The target was a ubiquitin-like domain-containing protein from Eubacteriales, or possibly one domain of it: MDKINVEVIVPAINKKYEFLLPIVMKVNVAKQLMTGIVCNLEGINFDNENLMLCYIDKGEEIGSNLSIEEAGIKDGSKLLMV

The starting binder was an antibody Fv: VH: QVQLQESGPGLVKPSETLSLTCTVSGFSKGYAYYHWVRQAPGKGLEWLGVILDSGNTNYNTPFTSRLTISVDTSKNQFSLKLSSVTAADTAVYYCARVDLIMREHWGQGTLVTVSS VL: EIVLTQSPDFQSVTPKEKVTITCRASQSVSTRLHWYQQKPDQSPKLLIKHATVRESGIPSRFSGSGSGTDFTLTINSLEAEDAATYYCQQNDGSLITFGQGTKLEIK

The site comprised the target's N-terminus, a strand running through Leu20 to Pro22, and a hydrophobic helix face bearing Leu33, Ile37 and Leu41. Heavy Tyr33 and heavy Leu100 hydrogen-bonded to the Leu20 backbone, while light Arg32 paired with Asp75. Antibody residues are labelled heavy or light and numbered sequentially along each chain; unlabelled residues are the target's. All structures and binding outcomes were computed, not measured.

Following heavy Asn58Asp, the first mutant was predicted to bind more tightly than the start, and it became the incumbent, the design to beat. Both side chains at this CDR-H2 position hydrogen-bonded to the Met1 backbone, although the aspartate packed less against that residue. A carboxylate may have better suited the positively charged N-terminus.

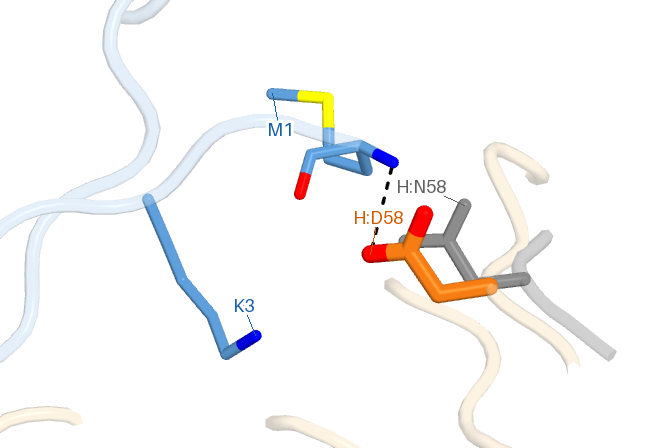
Heavy Asn58Asp is shown beside Met1 and Lys3, with the old side chain gray, the new one orange and target residues blue. Throughout, dashed lines are the polar contacts of just the one model drawn; the text goes by what most predictions agree on, which may be fewer bonds.

Heavy Arg103Tyr with light Thr31Lys was flagged for a predicted loss of affinity. The tyrosine, in CDR-H3, exchanged arginine's hydrogen bond to Asn40 for packing against Leu41. Light position 31 made no lasting contact in either form, so the heavy mutation was the likelier cause, though it was not tested alone.

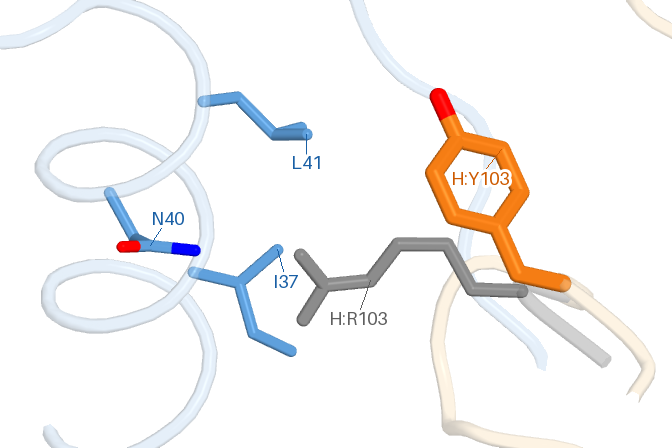
Heavy Arg103Tyr is shown with Ile37, Asn40 and Leu41.

The sequence containing heavy Tyr33Trp and heavy Arg103Val was modelled as binding far more loosely than the incumbent. Tryptophan, in CDR-H1, still lay against Lys3, Leu20 and Pro22 but lost the bond to the Leu20 backbone, and valine could not replace the bond to Asn40. New packing elsewhere in CDR-H3 apparently failed to compensate.

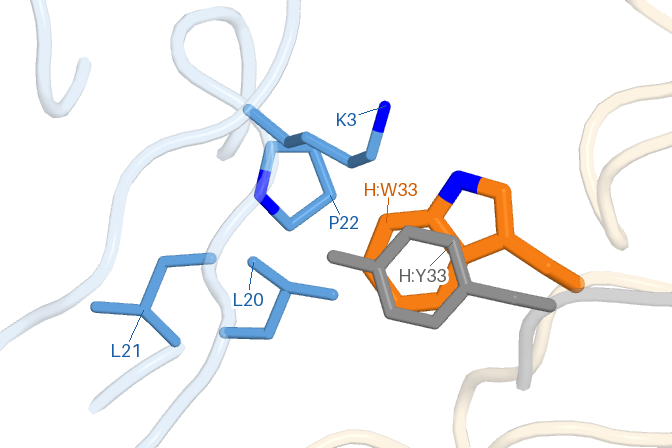
Heavy Tyr33Trp is shown with Lys3, Leu20, Leu21 and Pro22.

Heavy Ile101Leu, when compared with the incumbent, produced looser predicted binding. This CDR-H3 side chain kept Phe19 and Ile37 as neighbours but traded Tyr17 for Leu41. Other packing also shifted, with gains at Met1, Leu20 and Ile37 and a loss at Asn5, so the contacts offered no clear explanation.

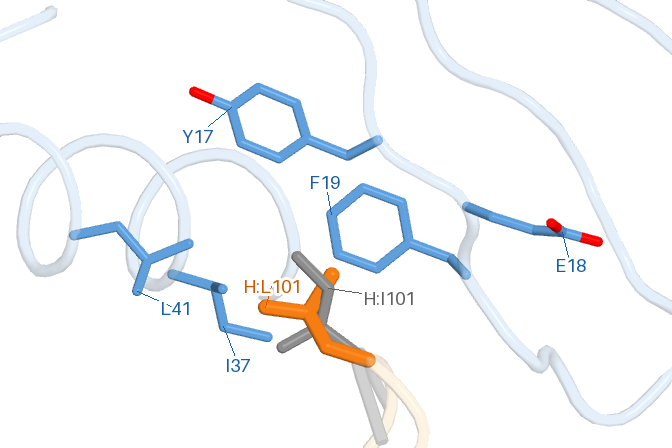
Heavy Ile101Leu is shown among Tyr17, Phe19, Ile37 and Leu41.

The computed effect of heavy Thr57Tyr and light Asn91Asp, judged against the incumbent, was an improvement, and both were carried forward. In CDR-L3, an asparagine that had only grazed Leu20 became an aspartate that lay against Lys3 and formed a salt bridge with it. The tyrosine merely brushed Met1. Charge pairing was a plausible source of the gain, but neither mutation was isolated, and CDR-H3 also gained packing.

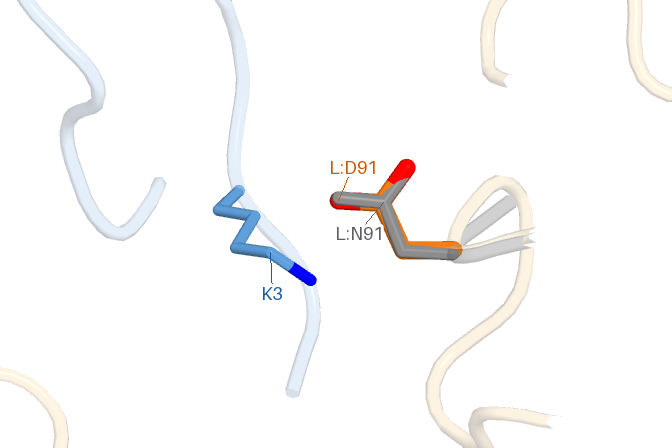
Light Asn91Asp is shown beside Lys3, with the old binder laid onto the new pose.

The binder with heavy Tyr31Trp and heavy Tyr33Val was predicted to underperform the incumbent by a wide margin. The first tyrosine had covered Met25 and Leu33, and the second had both packed against the strand and bonded to it. The mutant could not be placed reliably on the target, so its own contacts remained unknown.

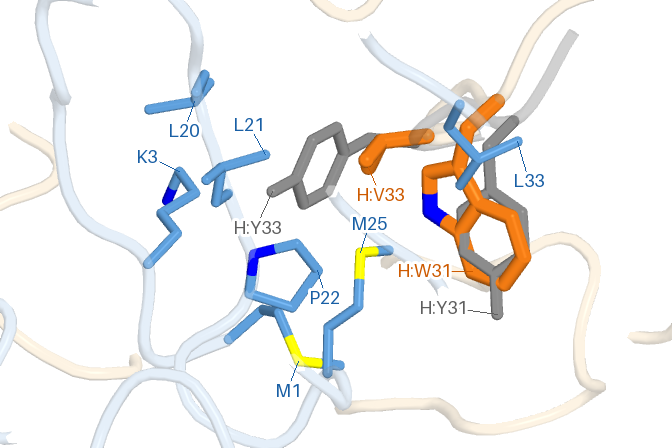
Heavy Tyr31Trp and heavy Tyr33Val are laid onto the earlier pose near Leu20, Pro22, Met25 and Leu33.

Following heavy Ile101Val and heavy Met102Leu, the antibody was expected to bind far less tightly than the incumbent. The shorter valine retained Phe19 and Ile37 but no longer reached Leu41, while leucine preserved methionine's contacts with Glu18 and Leu20. The salt bridge from light Asp91 to Lys3 also disappeared, so the cost may have extended beyond the mutated loop.

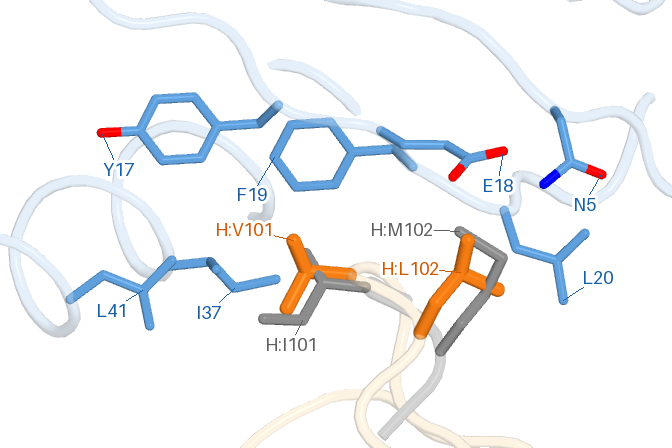
Heavy Ile101Val and heavy Met102Leu are shown with Glu18, Phe19, Leu20, Ile37 and Leu41.

Heavy Tyr33His with heavy Ile101Leu was flagged for a large predicted loss of affinity. No trustworthy model of the complex emerged. Histidine, being shorter and more polar, might have reproduced neither tyrosine's packing nor its reach to the Leu20 backbone, but the leucine could also have contributed.

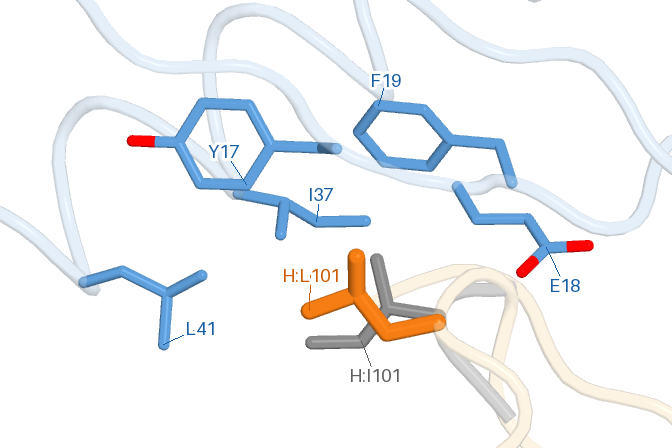
Heavy Ile101Leu is shown with Tyr17, Glu18, Phe19, Ile37 and Leu41.

The sequence containing light Arg32Lys and light Leu95Pro bound with about unchanged predicted tightness, and the incumbent stayed. Lysine, in CDR-L1, preserved the Asp75 salt bridge and the Asn5 hydrogen bond, suggesting that either cation could serve. Arginine's bond to the Lys3 backbone and the contacts of light positions 94 and 95 with Met1 were lost at no evident net cost.

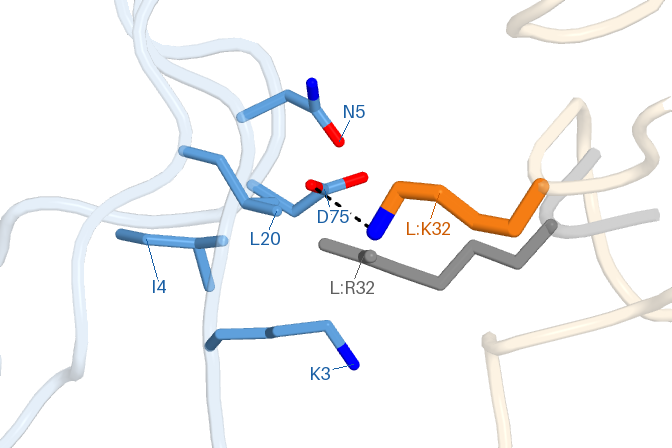
Light Arg32Lys is shown with Lys3, Asn5 and Asp75.

Heavy Asn56Trp and light Gly93Leu, when compared with the incumbent, produced far looser computed binding. Both original residues had skirted the N-terminus, the asparagine near Met1 and Val24, the glycine near Met1 and Asp2. Bulky replacements may have crowded this rim, although the mutant's placement was too uncertain to tell.

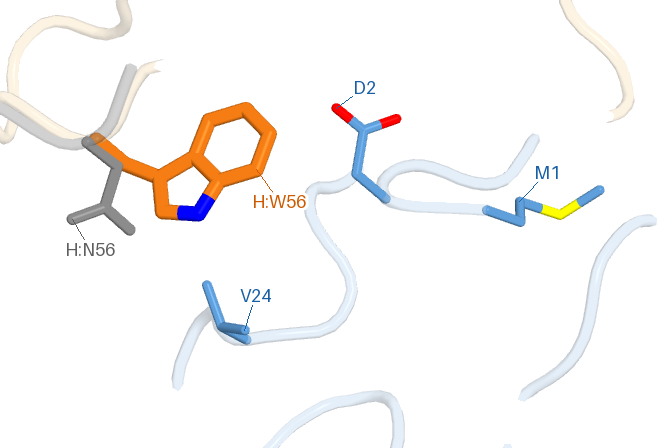
Heavy Asn56Trp is shown with Met1, Asp2 and Val24.

The effect of heavy Asp58Arg and light Ser94Phe on predicted binding, judged against the incumbent, was a reduction. Both original residues had hydrogen-bonded to the Met1 backbone. Arginine instead formed a salt bridge with Asp2, which phenylalanine only grazed. The new ion pair seemed insufficient to repay the lost hold on Met1.

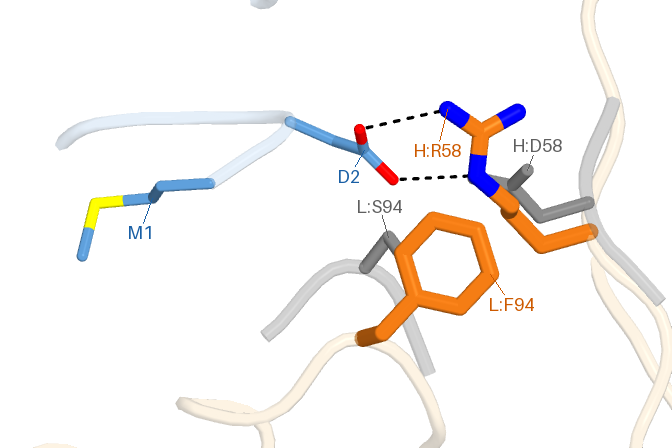
Heavy Asp58Arg and light Ser94Phe are shown beside Met1 and Asp2.

The binder with heavy Tyr33Ile and heavy Met102Gln fell far short of the incumbent in predicted affinity. Isoleucine kept Leu20 and Pro22 as packing partners but lost Lys3 and the bond to the Leu20 backbone. Glutamine stayed against Leu20 and traded Glu18 packing for a bond to Asn5. Hydrophobic contact alone probably could not replace the tyrosine, though glutamine's share was unresolved.

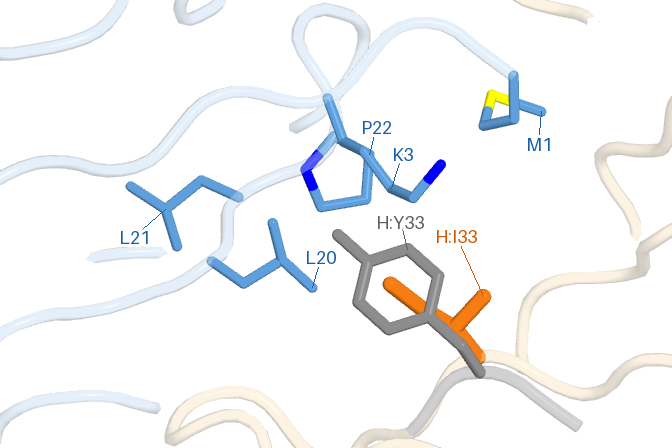
Heavy Tyr33Ile is shown with Lys3, Leu20 and Pro22.

Following heavy Leu100Phe and light His50Ser, the antibody was predicted to bind far less tightly than the incumbent. Phenylalanine kept the main-chain bond to Leu20 and the contact with Leu33, but left Ile37 for Pro22 and Met25. Serine, in CDR-L2, lost histidine's bond to Asn5, and the Lys3 salt bridge also broke. The larger ring may have altered how the antibody sat.

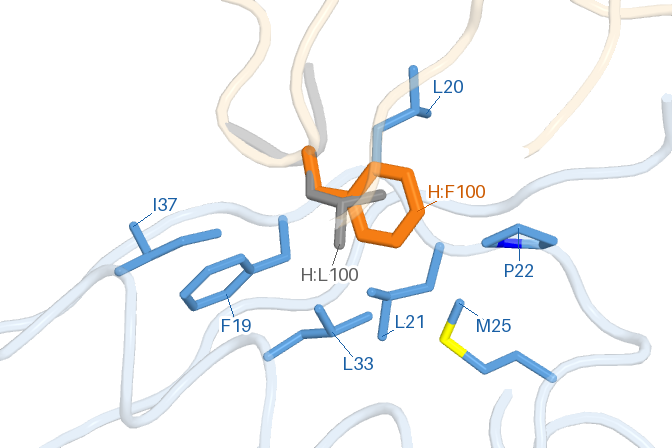
Heavy Leu100Phe is shown among Leu20, Pro22, Met25, Leu33 and Ile37.

Heavy Ile101Leu with heavy Met102Ser was flagged for a predicted gain in affinity, and this mutant became the incumbent. Leucine met Phe19, Ile37 and Leu41 just as isoleucine had, while serine gave up packing on Glu18 and Leu20 and only brushed the target. These contacts did not explain the gain. Since the leucine alone had fared worse earlier, the serine or the intervening mutations presumably made the difference.

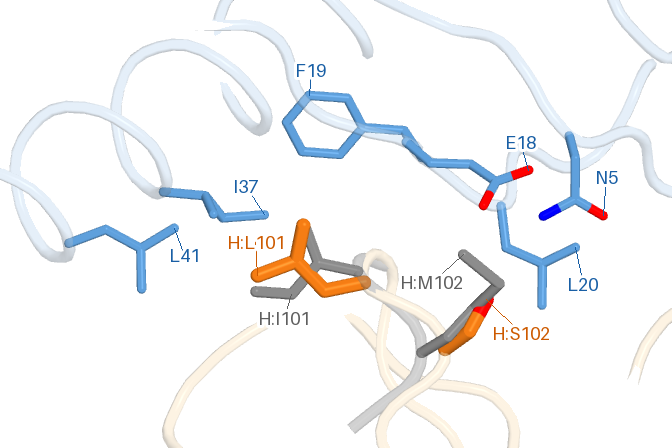
Heavy Ile101Leu and heavy Met102Ser are shown with Asn5, Phe19, Leu20, Ile37 and Leu41.

The sequence containing heavy Tyr33Trp and heavy Arg103Tyr was computed to bind more loosely than the incumbent. Tryptophan extended its packing to Leu21 but again lacked the bond to Leu20, and light Ser94 lost its bond to Met1. The arginine had by now only skimmed Leu41, and its replacement made no lasting contact. Added aromatic surface appeared a poor substitute for the hydrogen bonds.

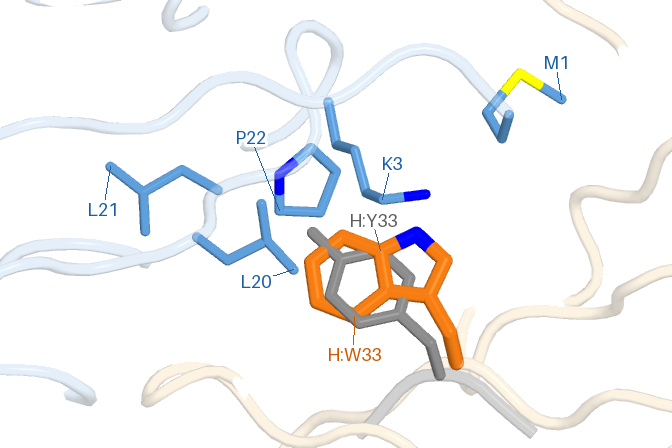
Heavy Tyr33Trp is shown with Met1, Lys3, Leu20, Leu21 and Pro22.

Heavy Val50Gly and light Leu95Ala, when compared with the incumbent, produced far looser predicted binding. Valine had packed against Met1 and leucine had touched it lightly, whereas the smaller residues offered little or no contact. Light Ser94 also lost its bond to Met1. Opening the hydrophobic space around that methionine was a likely cause, though glycine may also have loosened CDR-H2.

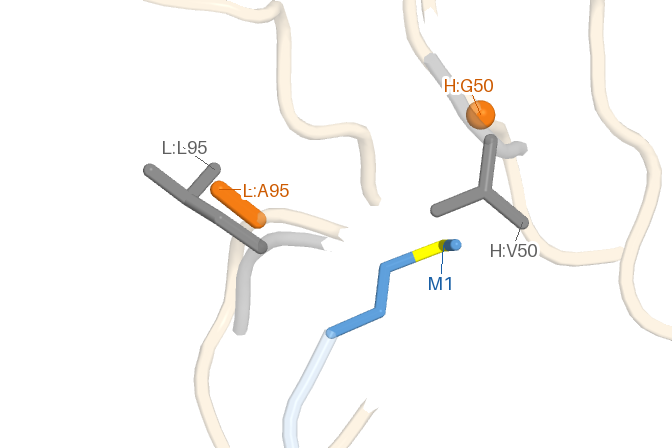
Heavy Val50Gly and light Leu95Ala are shown beside Met1.

The best design overall carried heavy Thr57Tyr, Asn58Asp, Ile101Leu and Met102Ser, together with light Asn91Asp. It was predicted to bind far better than the start, through a confidently modelled interface.

Its sequence was: VH: QVQLQESGPGLVKPSETLSLTCTVSGFSKGYAYYHWVRQAPGKGLEWLGVILDSGNYDYNTPFTSRLTISVDTSKNQFSLKLSSVTAADTAVYYCARVDLLSREHWGQGTLVTVSS VL: EIVLTQSPDFQSVTPKEKVTITCRASQSVSTRLHWYQQKPDQSPKLLIKHATVRESGIPSRFSGSGSGTDFTLTINSLEAEDAATYYCQQDDGSLITFGQGTKLEIK

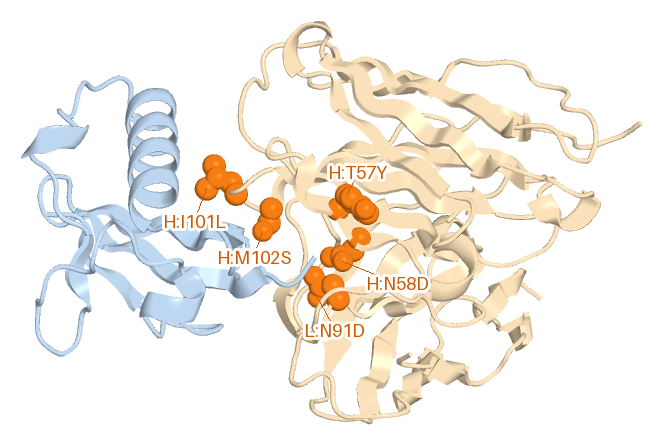
The final complex is shown with the target pale blue, the antibody pale orange and side chains that differ from the start as orange spheres.

The predictions favored a binder that hydrogen-bonded to the Leu20 backbone and covered the hydrophobic surface beside it. Tyrosine at heavy 33 did both, and every mutant replacing it fared worse, although each carried a second mutation. Medium-sized aliphatic side chains suited the helix face: leucine at heavy 100 and, depending on context, isoleucine or leucine at heavy 101, the latter alongside serine at heavy 102. Heavy Tyr31 covered Met25 and Leu33.

At the N-terminal end, the predictions favored hydrophobic support for Met1 from heavy Val50 and heavy Leu52, with its backbone held by heavy Asp58 and light Ser94. They also favored complementary charges: aspartate at light 91 for Lys3, and arginine or lysine at light 32 for Asp75. As far as paired mutations could show, the changes to avoid were added bulk at the N-terminal rim, a positive charge at heavy 58, an aromatic ring at heavy 100, smaller side chains at heavy 50 or 101, and replacement of heavy Arg103.